# Minibinder design against ribonuclease P protein subunit p14

The target was ribonuclease P protein subunit p14 from Gadoidei.

Target sequence: MQPAIFERVVVKNSPVYQYMKVSLVLEHVQTKLTAVELKHLITTGLKSLYGEVGAAFPFDLLTFEEDTLTAVLRVYSRGLVRLWSSLTLLGFFQQQRCAFRVLQVSPYLLSLTGNSRDLTLD

Starting binder: GGGDEEIEIPTYRLDLGSRGTVYLIMMRADDDDDDEEERELVAILKDADGKVIKAKVPYEDSEDYPDFESEEEIEAYMLDFAEEAEAEAAAN

This is the structural model for those sequences.
């Protein structure tokens, strides 16, 4: 049996918000998805995991690049696990398989404006 | 504590091959000396096709909320969760 894969993300003590850079991987790479559809998909995951309370859970879709299916989300710090778990739960978009990848989490939006490799200095 | 004002969000993935994959996501207080501690845990089992079999959100005050002291205990919890979810799925 393979050992569990342990990934640890440490988020610095920060103001009210955390910013999460994510990408959506689709089984059919030519599928187009709008920002509205992405936000609805994420909300569906929150509702599936937390019920109607989850559906009312606030998060913001700050940016969405339709060509790469890459987004920056903003959420209250205490809601980060709820958002992350809902993304992990999601596996289908319009009956095709999908997966979210969490690329970076930061209390600072500027640390997400490039890719994670471009944000090496404070 | 460490003196850093950081929030830890450990994520764990246990690959069970054809049985699927277990995910565990949790948030723990950065400082455990005193003060109010807030913890949240979510466990998810997906089958090999990515379909969710079961998701569980134990509350901190619940008798079902785990208190892990090692990574071995985390793995055992994830295995127990998978077995429970599989047994429930097979019963239906």
């Amino acid at each position: 049996m393979q050992p569990a894969i342990f990934e640890r993300v440490v988020v610095k003590n920060s103001p009210v918000y955390q910013y999460m850079k994510v990408s959506l991987v689709l089984e059919h790479v030519q599928t187009k998805l709008t920002a509205v559809e992405l936000k609805h998909l994420i909300t569906t995951g929150l509702k599936s995991l937390y019920g109607e309370v989850g559906a009312a859970f606030p998060f913001d879709l700050l940016t969405f690049e339709e060509d790469t299916l890459t987004a920056v989300l903003r959420v209250y710090s205490r809601g980060l696990v709820r958002l992350w778990s809902s993304l992990t739960l999601l596996g289908f978009f319009q009956q095709q398989r999908c997966a979210f990848r969490v690329l970076q989490v930061s209390p600072y939006l500027l640390s997400l404006t490039g890719n994670s490799r471009d944000l090496t200095l404070d | 504590g460490g003196g850093d004002e950081e929030i830890e969000i450990p994520t764990y993935r246990l690959d069970l091959g054809s049985r699927g994959t277990v995910y565990l996501i949790m948030m723990r207080a950065d400082d455990d000396d005193d003060d109010e501690e807030e913890r949240e845990l979510v466990a998810i089992l997906k089958d090999a096709d990515g379909k969710v079999i079961k998701a569980k959100v134990p509350y901190e005050d619940s008798e079902d909320y785990p208190d892990f002291e090692s990574e071995e205990e985390i793995e055992a919890y994830m295995l127990d969760f998978a077995e429970e979810a599989e047994a429930e799925a097979a019963a239906n």

All structures were predicted, and all changes in binding were computed from them rather than measured.

## 1. M26F, I44N, K46M

For M26F, I44N and K46M together, predicted binding was lower, and the starting binder remained the working design. Binder I44 had rested on target T88 and L89, while K46 had hydrogen-bonded to the target backbone at T88 and L90. M26 had only grazed target V81. The mutant could not be placed reliably, but putting a polar group beside a leucine and removing a hydrogen-bond donor were both plausible costs.

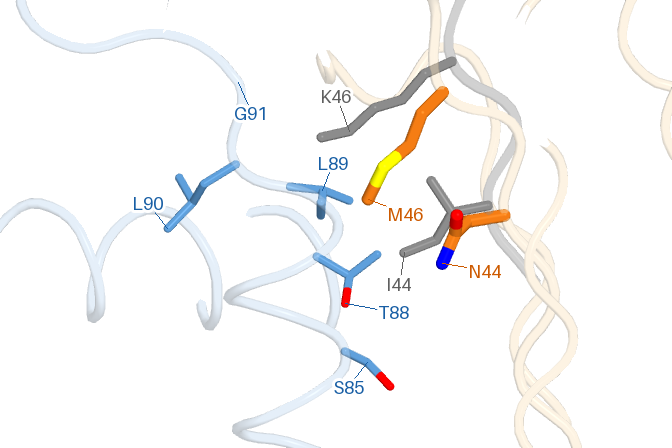
K46M and I44N laid onto the earlier pose near target T88, L89 and L90, with old side chains gray, new ones orange and target residues blue. Each close-up shows one of several predicted models, with close polar atoms joined by dashes; some don't hold up in repeat predictions, and the text doesn't count them.

## 2. Y12W

Set against the working design, Y12W came off worse in predicted binding and was dropped. Binder Y12, on the first strand, had lain against target F6. Tryptophan kept an aromatic ring there, but the modelled complex was too uncertain to show what it touched or to explain the loss.

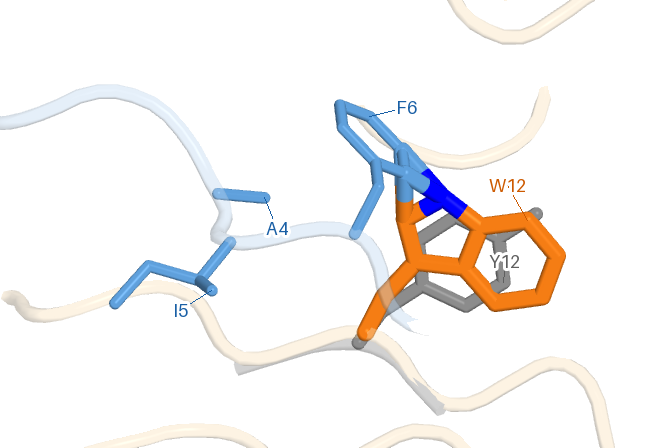
Y12W beside target A4, I5 and F6.

## 3. E5N, K46T, E71L

The E5N, K46T, E71L mutant was predicted to bind less avidly than the working design and was not kept. Binder E5, in a loop, had hydrogen-bonded to target N13, and E71, on a helix, had touched target F6. No dependable pose emerged. Threonine was probably too short to reach the target backbone as K46 had, though any of the three replacements could have been responsible.

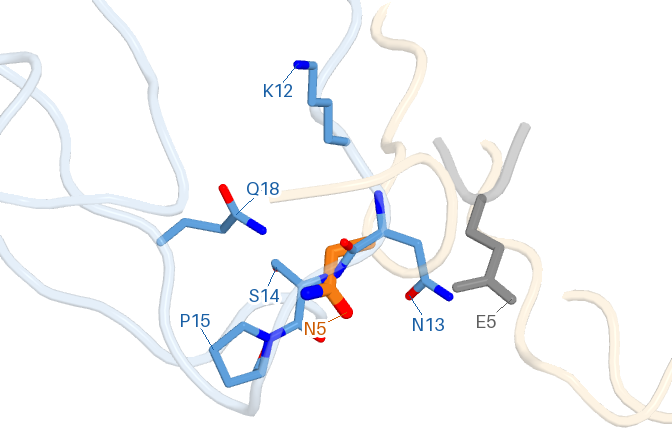
E5N laid onto the earlier pose near target K12, N13 and S14.

## 4. P10D

P10D was expected to leave the binder far better able to bind, and it became the working design. Proline had only brushed target E7 and R8. Aspartate formed a salt bridge with R8 and packed against F6 of the target, while binder E5 gained a backbone hydrogen bond with target S14 and binder I7 reached target S77.

Position 10 lay in the binder strand that paired with a target strand. Proline lacks a backbone NH and suits strands poorly, so the replacement may have improved that pairing as well as supplying a complementary charge.

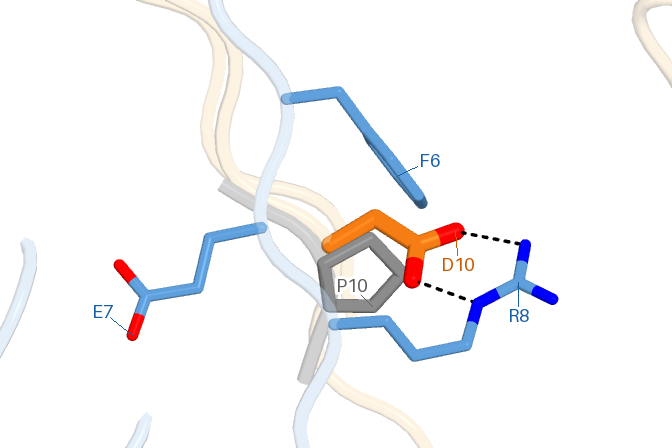
P10D beside target F6, E7 and R8.

## 5. T11Q

With T11Q, computed binding held steady, and the working design stayed as it was. Glutamine kept the backbone pairing with target E7 and exchanged threonine's packing on target W84 for a hydrogen bond to it. The two ways of meeting the tryptophan appeared to be worth about the same.

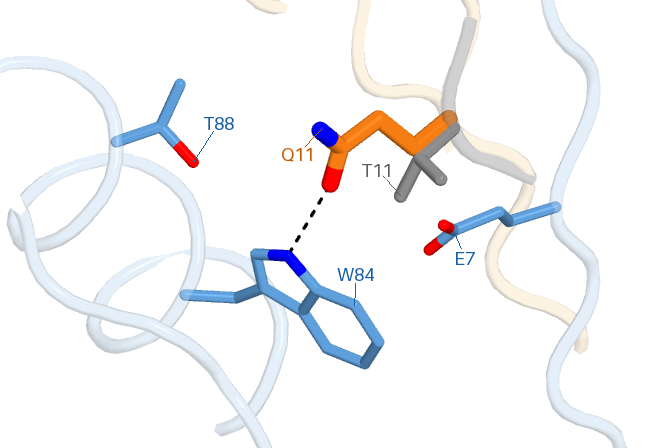
T11Q near target E7, W84 and T88.

## 6. Y12H

Y12H and the working design tied in predicted binding, so tyrosine stayed. The smaller histidine ring still met target F6 but no longer packed against target A4, and binder I25 lost its contact with target S85. Neither loss seemed to matter much.

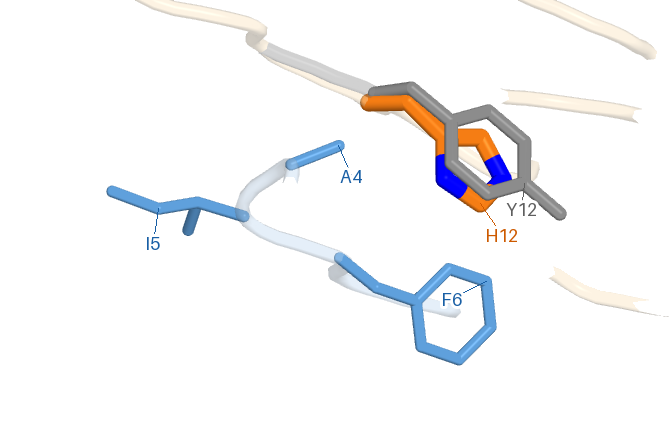
Y12H beside target A4, I5 and F6.

## 7. G2P, I25F

The G2P, I25F mutant was predicted to bind more avidly and became the working design. Binder position 2 made no lasting target contact as either residue. On the second strand, I25 had touched target S85 and T88, and phenylalanine extended that coverage to V81 and W84 on the same helix. Binder I44 also gained target S85, although I9 lost target W84 and V57 lost target Y50. A broad ring lying across the helix was the likelier source of the gain, but it was not tested apart from G2P.

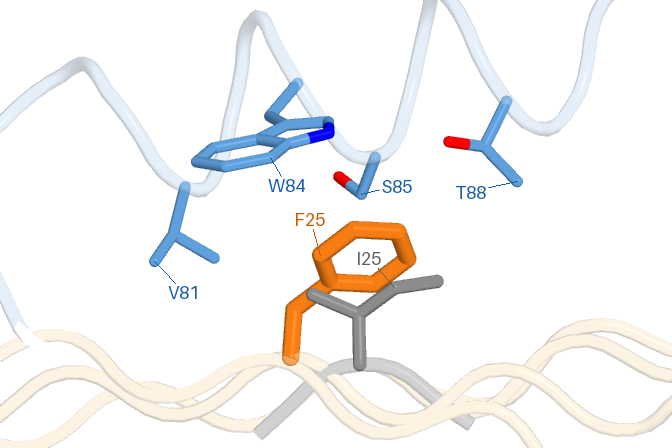
I25F against target V81, W84, S85 and T88.

## 8. E6D, Y12W, E75I

E6D, Y12W and E75I were expected to leave the binder about as able to bind as before, and none was adopted. Binder position 6 lost a hydrogen bond with target S14, and position 75 lost its packing on target A4 and F6. W12 lay against target R8 instead of F6, and binder E71 gained a salt bridge with that arginine. These gains and losses may have cancelled. Unlike in mutant 2, tryptophan came with no net penalty.

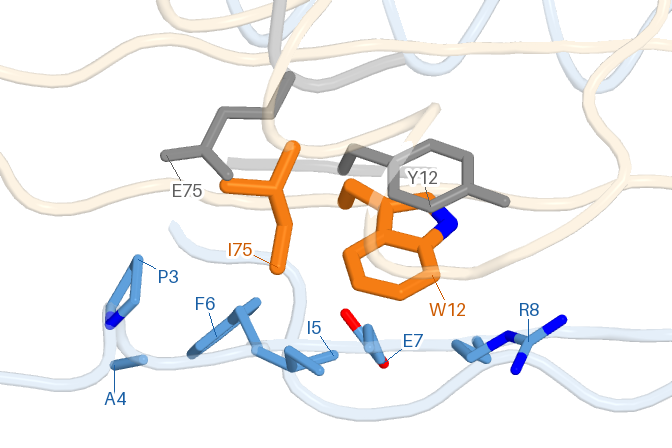
Y12W and E75I near target A4, F6 and R8.

## 9. F25L

For F25L, predicted binding fell, and phenylalanine was retained. Leucine still touched target W84 and S85 but gave up V81 and T88, and binder E5 lost a hydrogen bond to target S14. This single replacement suggested that hydrophobicity alone was not enough at position 25, and that the ring's breadth helped it span the target helix.

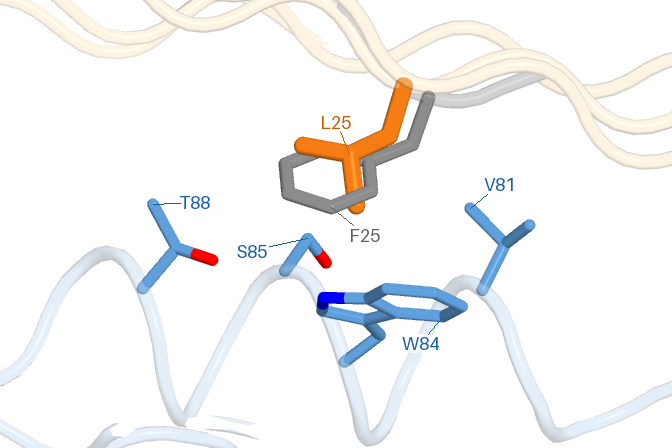
F25L against target V81, W84, S85 and T88.

## 10. T11Y, Y23Q, F25I

Against T11Y, Y23Q and F25I, the working design held a large advantage in predicted binding and was kept. Binder Y11 paired with target E7 and packed on both E7 and W84, while Q23 still touched target T88. I25 lacked the phenylalanine's contact with W84, and binder I44 lost target S85. Removing two neighboring rings from over the target helix may have thinned the packing, though the three effects could not be separated.

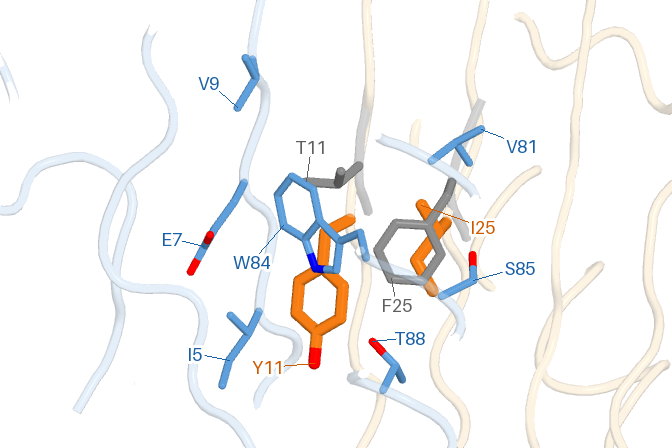
T11Y and F25I near target E7, V81, W84, S85 and T88.

## 11. V57A

The V57A mutant was predicted to bind about as well as the working design, which was left unchanged. Valine, in a binder loop, had packed against target L49, whereas alanine hardly reached it. That hydrophobic contact apparently contributed little.

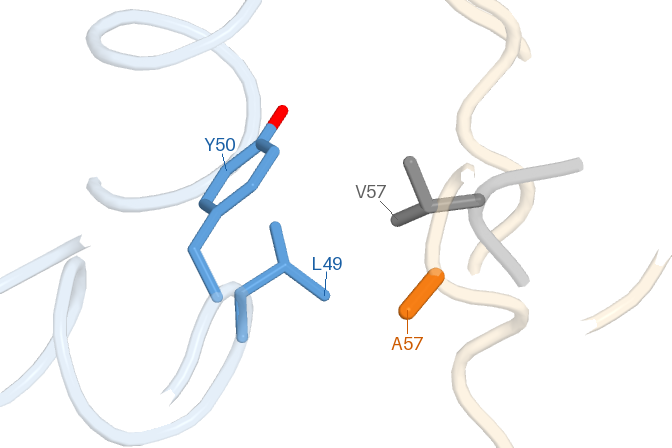
V57A near target L49 and Y50.

## 12. D10E, K46A

D10E with K46A was expected to leave the binder far less able to bind, and both were discarded. Glutamate preserved the salt bridge with target R8 and touched target V10. Alanine lost the lysine's hydrogen bonds to the target backbone at T88 and L90, and most of its contact with L89. On the same binder strand, V42 lost target L49 and S85, and I44 lost S85. This loosening pointed toward K46A, although the longer acid at position 10 may also have contributed.

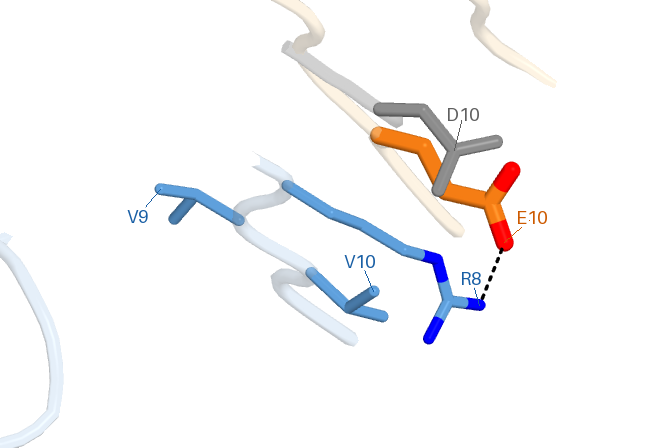
D10E beside target R8, V9 and V10.

## 13. R13W

With R13W, computed binding was essentially level, and the replacement was not taken up. Binder R13 had formed a salt bridge with target E7, and tryptophan simply packed against that glutamate. The charge pair therefore looked dispensable.

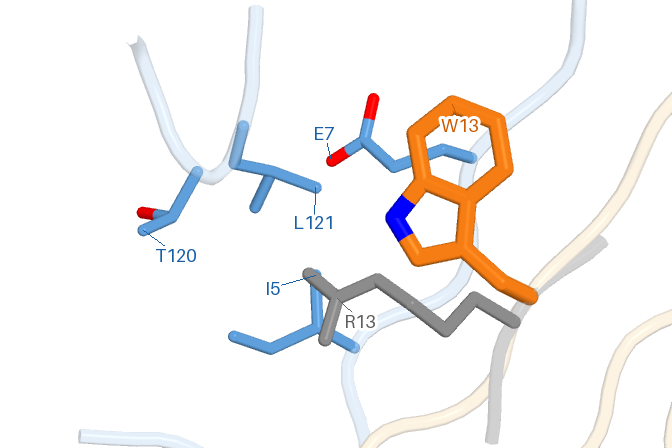
R13W near target I5 and E7.

## 14. Y12W, R13E, A29I

Y12W, R13E and A29I together beat the working design in predicted binding, and all three were carried forward. W12 kept the contact with target F6. E13 gave up the salt bridge with target E7 but paired its backbone with target I5. On the second strand, I29 packed against target R78, which alanine had scarcely reached. Binder I9, D10 and L14 also gained contacts with target W84, F6 and M1, respectively.

Longer strand pairing and the added bulk beside R78 could each have helped. Y12W had now appeared in worse, level and better mutants, so it earned no credit of its own.

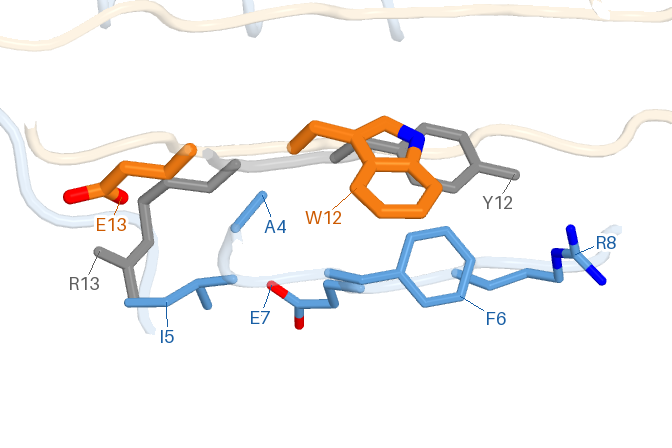
Y12W and R13E along target I5, F6 and E7.

## 15. T11I, M27S, E75I

The T11I, M27S, E75I mutant was predicted to bind much like the working design and did not replace it. Binder I11 kept both the backbone pairing with target E7 and the contact with W84. S27 still touched target V81 but lost R78, which binder I7 picked up. Position 75 made only glancing contact either way. As in mutant 5, position 11 appeared tolerant.

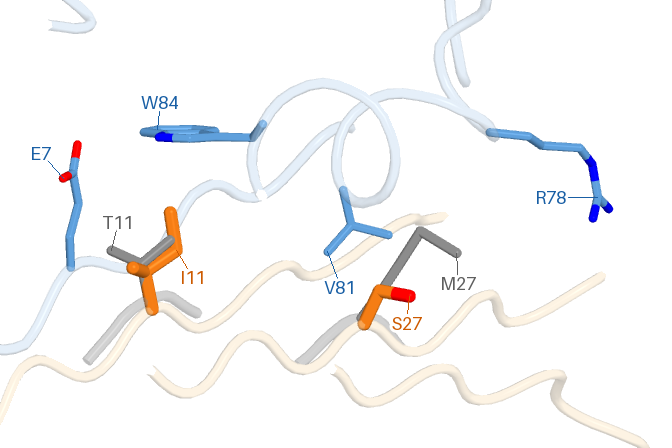
T11I and M27S near target E7, R78, V81 and W84.

## 16. L14V, F25K, V57I

L14V, F25K and V57I were expected to leave the binder far less able to bind, so the working design stood. Binder V14 kept target A4 but lost M1, and I57 touched target L49 and Y50 as valine had. K25 still lay on target W84 and S85 and hydrogen-bonded to T88. Exchanging a rigid ring for a flexible, charged chain there was a plausible cost, in line with mutant 9, but the lost M1 contact may also have counted.

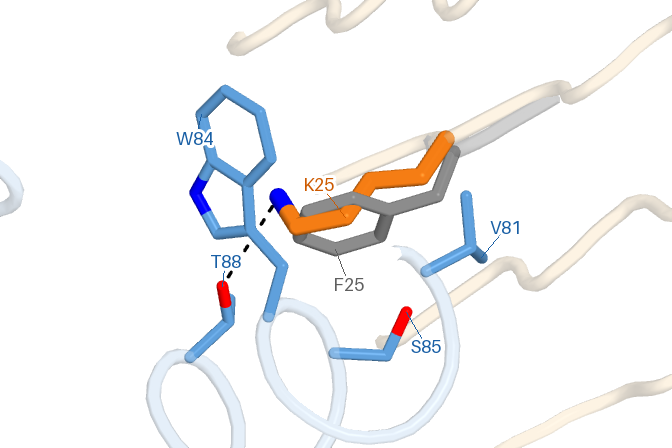
F25K against target V81, W84, S85 and T88.

## The resulting design

Mutant 14 was the best overall, with far better predicted binding than the start and a confidently modelled interface. It carried G2P, P10D, Y12W, R13E, I25F and A29I.

Final binder: GPGDEEIEIDTWELDLGSRGTVYLFMMRIDDDDDDEEERELVAILKDADGKVIKAKVPYEDSEDYPDFESEEEIEAYMLDFAEEAEAEAAAN

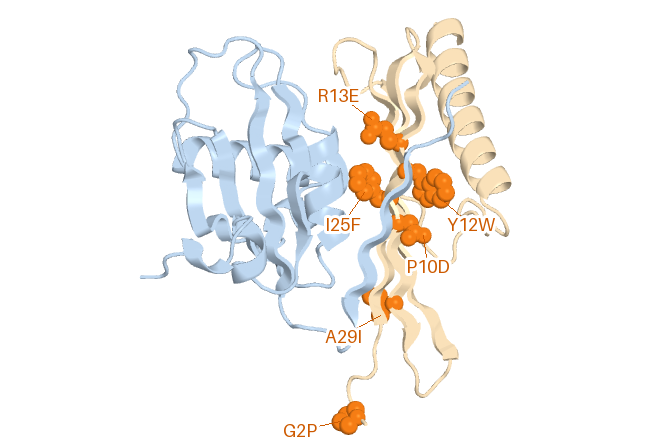
The final complex, with the target pale blue, the binder pale orange and side chains that differ from the start as orange spheres.

## What the predictions favored

The predictions favored a binder strand paired through positions 7, 9, 11 and 13 with target V11, V9, E7 and I5. The clearest gain came from aspartate in place of proline at binder position 10, facing target R8. Position 11 accepted polar or hydrophobic side chains, and position 13 did not need a positive charge.

Over the target helix from V81 to T88, the models preferred phenylalanine at binder position 25, flanked by hydrophobic I9, Y23, V42 and I44. Target R78 was met by binder M27, I29 and nearby glutamates, and target R82 and R97 by binder E40 and D49, though none of these was tested alone.

The changes to avoid were proline at position 10, a smaller or charged side chain at 25, and probably the loss of binder K46, which bonded to the target backbone at the helix's end. Every mutant lacking that lysine was predicted to bind worse, although each also carried other replacements.